Editing a nanobody against glucosamine--fructose-6-phosphate aminotransferase

The target is glucosamine--fructose-6-phosphate aminotransferase from Pseudomonadota, or possibly one domain of it. The site is built mostly from strands, bordered by loops and a helix, and mixes aromatic side chains with acidic ones.

Target sequence: MSEKFPMILLPASVGAWGADAFSSTLKAELERLRSDVLPIAHAVGAGNRLDDSDLGIIVNEVRSDESRIYARVGVFFAEIIDCVTCGGGSGMRDEAYCELSVTIDRATGEAGFVPL

Starting nanobody: QVQLVESGGGLVQPGGSLRLSCAASRSISSFALLGWYRQAPGKERESVASHYGNSYTRYADSVKGRFTISRDNAKNTVYLQMNSLKPEDTAVYYCTTIETRSGASSWGQGTQVTVSS

Modelled complex:
């Protein structure tokens, strides 16, 4: 019996907590995770494709308690909208956006992501 | 929801400049994205310039160094300064926004830019 869910760590963000560079550090660390970790697929319409090649993050709100950091982040990516007049590989590319709640354990760096 | 009205388009010679304005019906200080798209006849629309939150900007490769997006939060206005215009820049230009939290997008009606001798 070896089923498990991957644990995601944000060690740079935890290390930067309390410093001026926290938000920029969190942005950079999340941008490296891409859509196979960040739960953003719900923000594309049915039948459309997700393109995370230029994924970007903004940090909208941050708070903490003694054990955890909580952040509301915005995720920018692209939605590829196929149409009969566009051909398969040349569909429209629109900006897509959704927000996530990020929870980070201050002791371990373990992170959870919840769509908002 | 938010209404967006573009202005400043027109006919200009190659090498000329135009400044597009986009007036929003409410505060733009908290929008997730303020951006400009364009659509030339017979082509798909394309993103030209985007301002993400209060954080960073991106430009299409074809306009880098020539176009600049900016904002005036006090006037609820987004600008696109277009310099060194080329015939290939001929298009209808649309202002767009994406709201924080909801992710709702809004589009203006567009303003025509024509670059021709």
């Amino acid at each position: 019996m070896s089923e498990k869910f991957p644990m995601i760590l944000l060690p740079a963000s935890v290390g930067a907590w309390g410093a001026d560079a926290f938000s920029s550090t969190l942005k950079a660390e999340l941008e490296r995770l891409r859509s196979d970790v960040l739960p953003i697929a719900h923000a594309v319409g049915a039948g459309n494709r997700l393109d995370d090649s230029d994924l970007g993050i903004i940090v909208n709100e941050v708070r903490s308690d003694e054990s955890r950091i909580y952040a509301r982040v915005g995720v920018f990516f692209a939605e590829i909208i196929d149409c009969v007049t566009c051909g398969g590989g040349s569909g429209m590319r629109d900006e897509a956006y959704c927000e996530l709640s990020v929870t980070i354990d201050r002791a371990t760096g373990e992170a959870g992501f919840v769509p908002l | 929801q938010v209404q967006l009205v573009e202005s400043g388009g027109g006919l200009v010679q190659p090498g000329g400049s135009l400044r597009l304005s986009c007036a929003a019906s409410r505060s733009i200080s908290s929008f997730a994205l303020l951006g400009w798209y364009r659509q030339a006849p017979g082509k798909e629309r394309e993103s030209v310039a985007s301002h993400y939150g209060n954080s960073y900007t991106r430009y299409a490769d074809s306009v880098k160094g020539r176009f600049t997006i900016s904002r005036d939060n006090a006037k609820n206005t987004v600008y696109l300064q277009m310099n060194s215009l080329k015939p290939e820049d001929t298009a209808v230009y649309y202002c767009t926004t994406i709201e924080t939290r909801s992710g709702a997008s809004s589009w203006g009606q567009g303003t025509q830019v024509t670059v021709s001798s």

Numbering runs sequentially along each chain and follows no antibody scheme. Every structure and binding effect described here is computed, and none is measured.

In the starting design, our first baseline, binder A32 and L33 in CDR1, Y52 in CDR2 and I98 in CDR3 cover a patch formed by target F76, E95 and Y97. The framework joins in: Y37 hydrogen-bonds to the backbone of target E95, E44 rests on target M92, and R45 forms a salt bridge with target D94.

1. L33Y+Y56W is predicted to be neutral. In CDR2, the tryptophan gives up the tyrosine's contact with target K27 and lies across target G56, I57, I58 and F76. In CDR1, Y33 keeps the leucine's contact with target E95 but loses F76, while binder T100 gains a hydrogen bond to target E99. These gains and losses may cancel, and neither edit is kept.

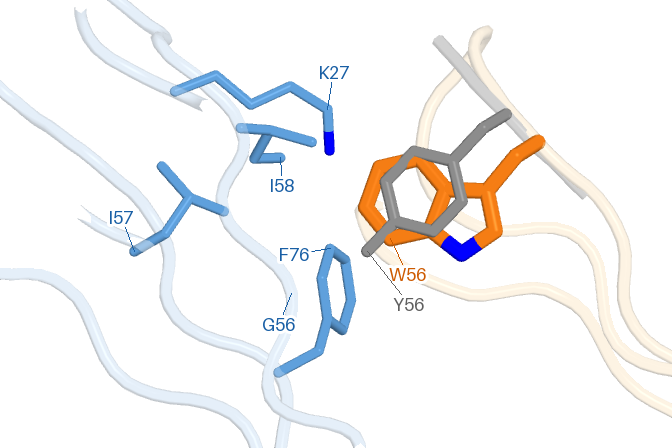
Y56W with target K27, G56, I57, I58 and F76, showing the old side chain in gray, the new one in orange and target residues in blue. Each close-up shows one of several predicted models, with close polar atoms joined by dashes; the description keeps to bonds found in a majority of the models.

2. A32G brings a large predicted loss. The alanine sits against target F76 and Y97, whereas glycine only grazes Y97. The binder shifts, picking up some contacts but losing others, including that of its L33 with target F76. The methyl group probably seats CDR1 against the rings, and glycine may also loosen the loop.

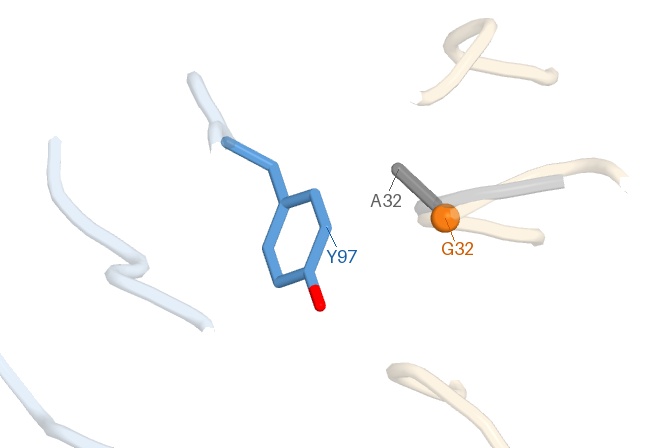
A32G beside target Y97, with the old binder laid onto the new pose.

3. Y56K+T100R ranks far worse than the baseline. Binder Y56 leans on target K27, and T100 in CDR3 just brushes target R72, Y97 and E99. The variant cannot be placed reliably, so its contacts are unknown. Repulsion from target K27 or R72 is plausible, but neither edit can be singled out.

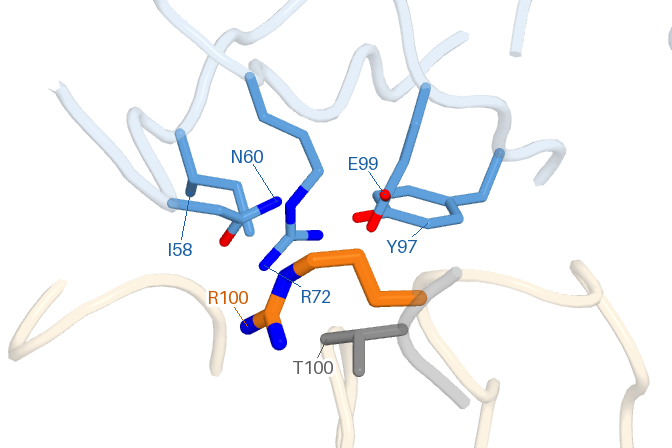
T100R laid onto the earlier design's pose, with target I58, N60, R72, Y97 and E99.

4. With R101G, predicted binding is weaker. This CDR3 arginine forms a salt bridge with target E61 and lies against target R72 despite their like charges. Glycine keeps only the backbone hydrogen bond to target E99, and binder Y56 also leaves target K27. The cost could come from lost contacts or from a more flexible loop.

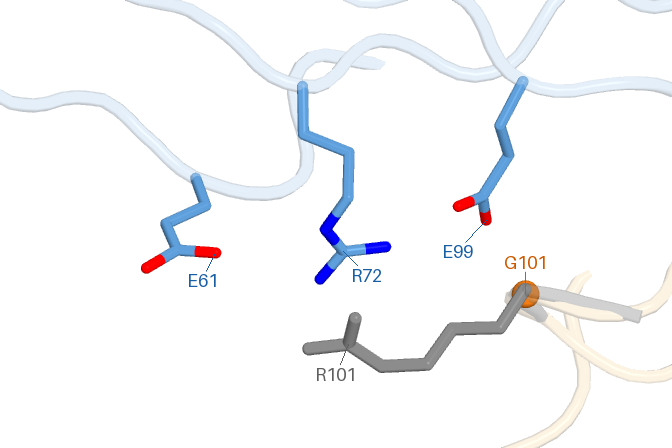
R101G with target E61, R72 and E99.

5. T100A is predicted to bind far worse. The threonine makes only glancing contact with target R72, Y97 and E99, and alanine retains just a trace of that with E99. Binder R101 also loses its salt bridge to target E61. Threonine may help shape CDR3, since its own contacts hardly explain so large an effect.

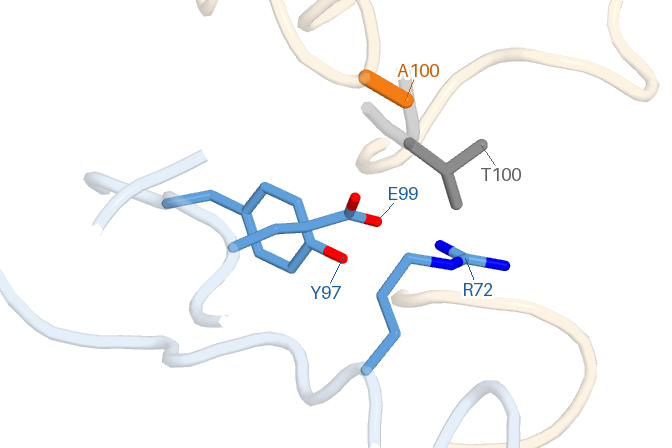
T100A with target R72, Y97 and E99.

6. Y56P is predicted to be strongly deleterious. The tyrosine that meets target K27 is gone, and no dependable arrangement of the complex emerges. Proline restricts the backbone and removes an amide hydrogen, so distortion of CDR2 is a reasonable suspicion.

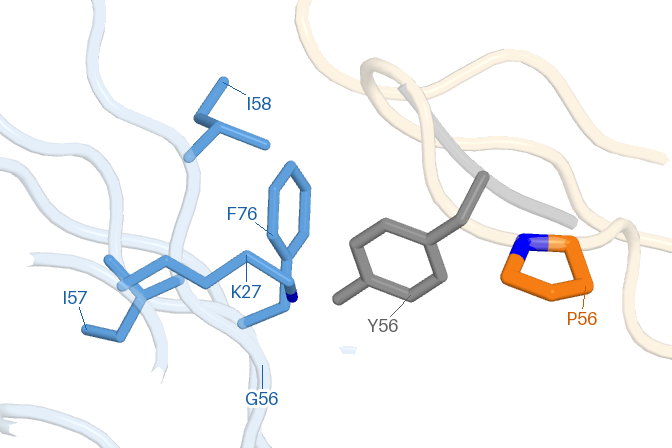
Y56P with target K27, G56, I57, I58 and F76.

7. A32P+T100I ranks far worse. The edits replace the alanine against target F76 and Y97 and the threonine near target E99, and the binder's position becomes uncertain. Proline may strain CDR1, or isoleucine may be a poor stand-in for the polar threonine; this design cannot separate the two.

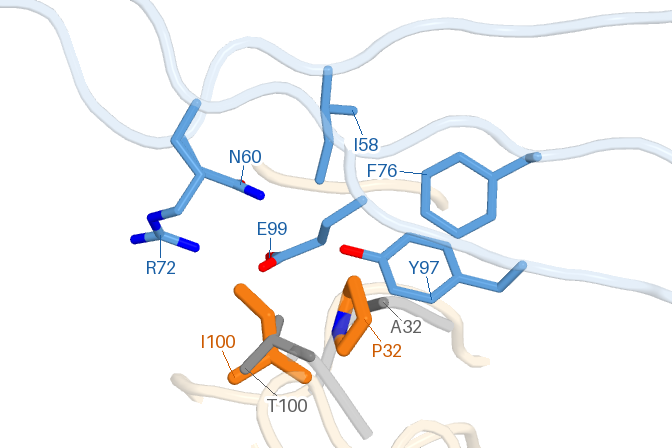
A32P+T100I with target I58, N60, R72, F76, Y97 and E99.

8. R58E+I98P gives a large predicted loss. In the baseline, R58 in CDR2 hydrogen-bonds to the backbone of target D54, and I98 rests on target E95 and Y97. There is no trustworthy model of the new contacts. A carboxylate facing an acidic surface and a proline disturbing CDR3 are both possible causes.

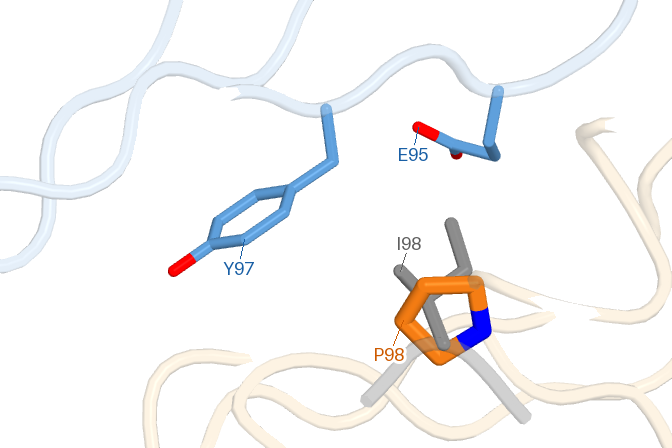
I98P laid onto the earlier design's pose, with target E95 and Y97.

9. Y56T+R101Q ranks about level with the baseline. T56 loses target K27 and finds no stable partner, while Q101 loses target E61 and R72 but keeps the backbone hydrogen bond to E99. Target E95 now hydrogen-bonds to binder S47 instead of Y52. Apparently neither the ring of binder Y56 nor the R101 salt bridge is indispensable, but the baseline stands.

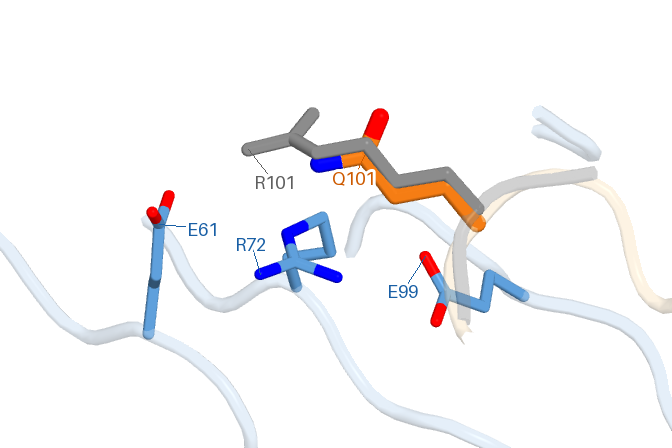
R101Q with target E61, R72 and E99.

10. Y52M+R101E leaves predicted binding about unchanged. Methionine still covers target F76 but drops the tyrosine's packing and hydrogen bond with target E95, which binder S47 now engages. E101 loses the bridge to target E61 and preserves the backbone bond to target E99. Even charge reversal is tolerated in this pairing, though it is not carried forward.

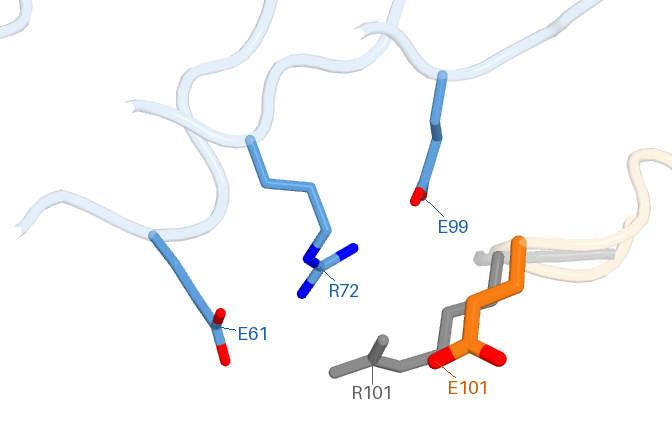
R101E with target E61, R72 and E99.

11. S50G+Y56L is predicted to bind much worse. S50 in CDR2 has no persistent target contact in the baseline, Y56 touches target K27, and the variant has no reliable placement. The contacts do not explain this result, although glycine might weaken the strand that supports CDR2.

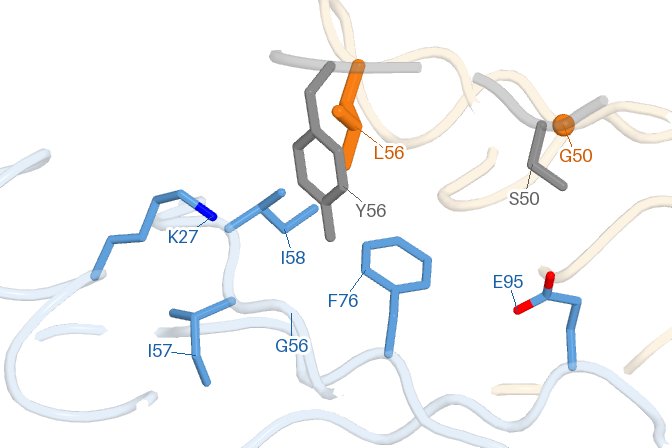
S50G+Y56L with target K27, G56, I57, I58, F76 and E95.

12. For Y56T+R101D, predicted binding is far weaker. T56 again has no lasting contact. D101 trades the arginine's bridge to target E61 for one to target R72, but sits close to the like-charged E99 and loses the backbone hydrogen bond to it. Design 9 differs only in having glutamine here, which implicates the aspartate. Its new salt bridge seemingly cannot repay the disruption at target E99.

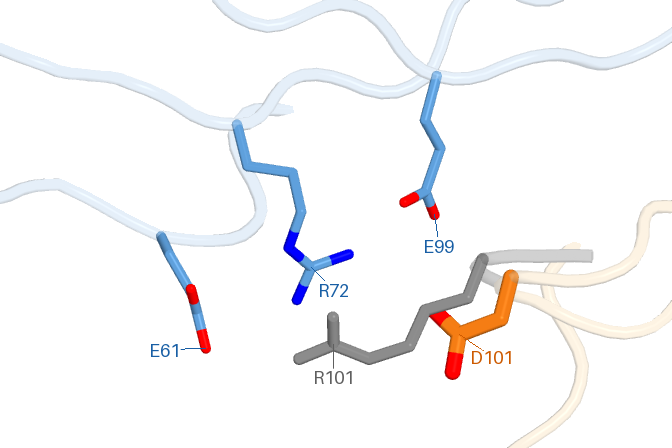
R101D with target E61, R72 and E99.

13. Y52R+R101G brings a predicted gain and becomes the baseline. R52 still lies on target F76, replaces the tyrosine's hydrogen bond to target E95 with a salt bridge, and takes over from binder R58 in bonding to the backbone of target D54. Binder S47 also engages target E95, and G101 holds the backbone bond to target E99. Since R101G alone ranks worse, the credit goes to Y52R, whose long stem and charged tip appear well matched to a ring beside a carboxylate.

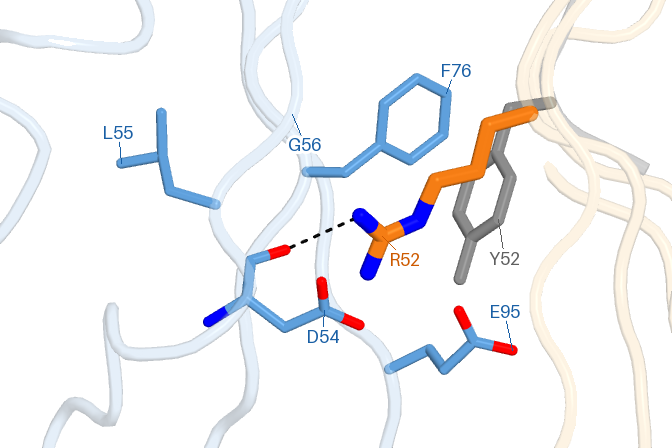
Y52R with target D54, L55, G56, F76 and E95.

14. R52N ranks far worse than the new baseline. Asparagine keeps contact with target F76 but loses the salt bridge to target E95 and the hydrogen bond to the D54 backbone. New packing elsewhere, such as binder E44 on target C86, does not compensate. A short, neutral side chain probably lacks the reach and charge that serve this position.

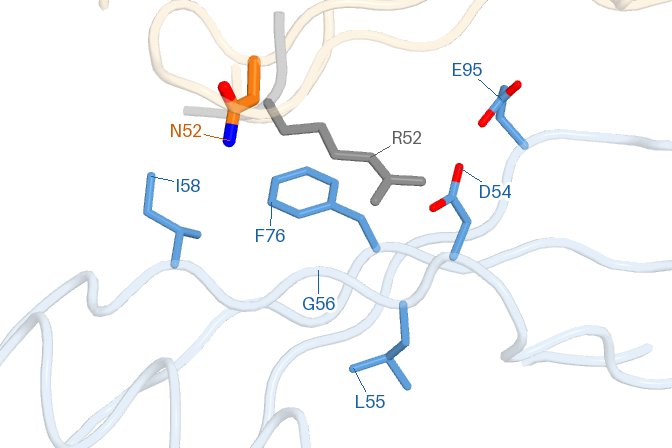
R52N with target D54, L55, G56, I58, F76 and E95.

15. L33R is predicted to be neutral and is not kept. Arginine preserves the leucine's packing against target F76 and E95 and adds a salt bridge to E95. However, binder R58 loses the bridge it makes to that glutamate in the current baseline, and binder A32 parts from target F76. The edit may simply exchange one partner of target E95 for another.

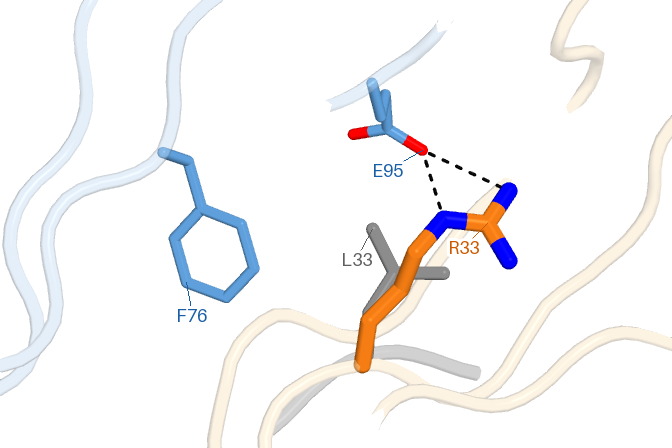
L33R with target F76 and E95.

16. R58K+T100D is predicted to be deleterious. K58 forms a salt bridge with target D54, where the arginine bridges to target E95 and sits near the like-charged R93. D100 replaces the threonine's faint contacts with a bridge to target R72 and a hydrogen bond to target Y97, but approaches the negative E99. That repulsion or the reduced hold on target E95 may outweigh the new bonds; the edits are not separated.

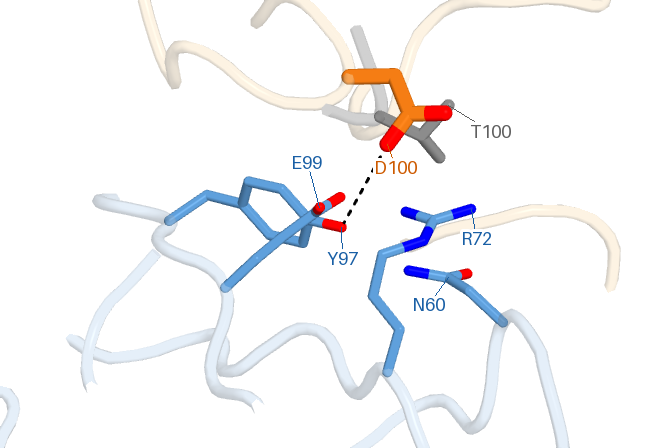
T100D with target N60, R72, Y97 and E99.

17. R52N+G101D produces a large predicted loss. The baseline uses these positions to hold target D54, F76, E95 and E99, and the variant is too uncertainly placed to show what survives. R52N is already very costly alone, and design 12 suggests that the aspartate could add to the damage.

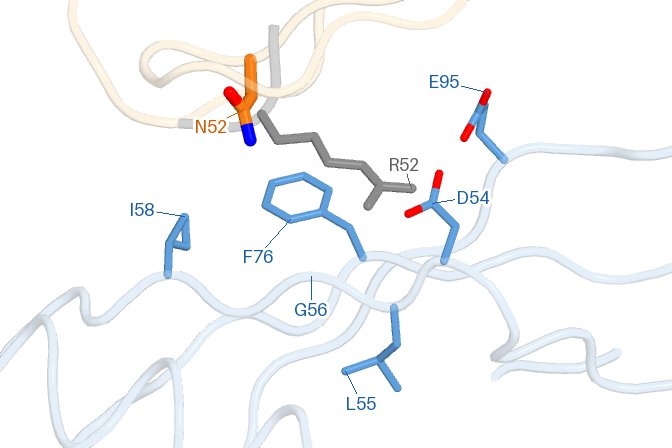
R52N with target D54, L55, G56, I58, F76 and E95.

18. T100F is predicted to bind better and becomes the baseline. Where threonine only skims target N60, Y97 and E99, phenylalanine settles against N60. The ring probably fills space between CDR3 and the target strand without bringing a charge near target R72 or E99.

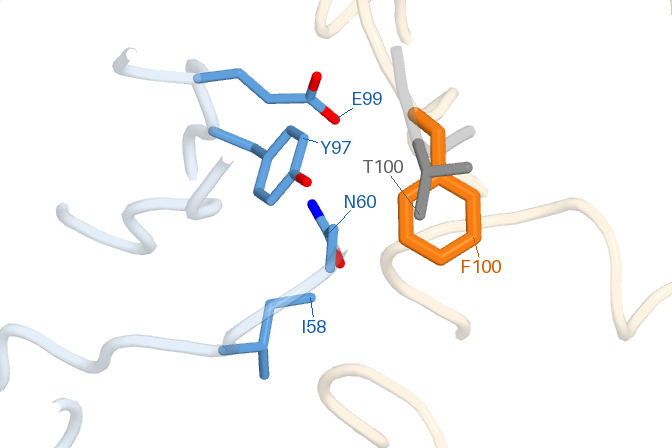
T100F with target I58, N60, Y97 and E99.

The best design overall is design 18, which carries Y52R+T100F+R101G. It ranks far better than the start, and its interface is modelled with confidence.

Final sequence: QVQLVESGGGLVQPGGSLRLSCAASRSISSFALLGWYRQAPGKERESVASHRGNSYTRYADSVKGRFTISRDNAKNTVYLQMNSLKPEDTAVYYCTTIEFGSGASSWGQGTQVTVSS

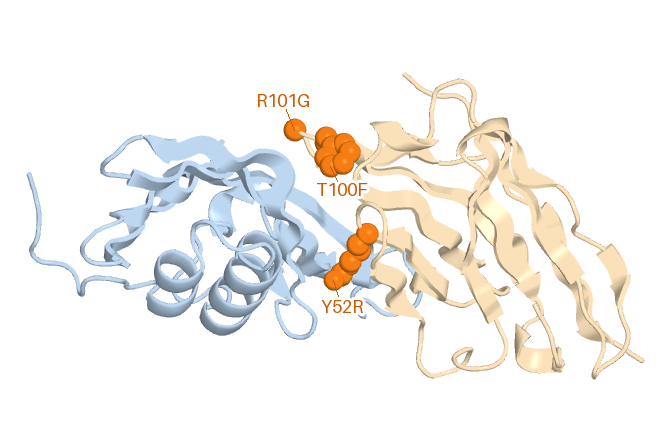
The whole final complex, with the target in pale blue, the binder in pale orange and the side chains that differ from the start as orange spheres.

The predictions favor a binder that covers target F76 and Y97 while surrounding target E95 with polar partners. At binder position 52, the best residue tried is arginine, which combines packing on target F76 with bonds to E95 and the D54 backbone. Small, nonpolar A32 sits against the rings, flanked by the larger hydrophobic L33 and I98, although arginine also serves at 33. Binder Y37, S47 and S50 supply hydrogen bonds to target E95, while framework E44 and R45 cover target M92 and R45 bridges to D94; none of these is tested alone.

In CDR3, the predictions favor phenylalanine at 100, against target N60, and a residue at 101 that preserves the backbone hydrogen bond to target E99. Glycine there travels with Y52R and shows no predicted benefit of its own. Binder position 56 accepts tryptophan or threonine in some combinations.

The predictions argue against glycine at binder position 32, asparagine at 52, proline at 56, alanine at 100 and aspartate at 101. Prolines at 32 and 98 are suspect too, though seen only alongside other edits. An added salt bridge is not enough for a predicted gain in these designs when it displaces an existing one or puts an aspartate beside target E99.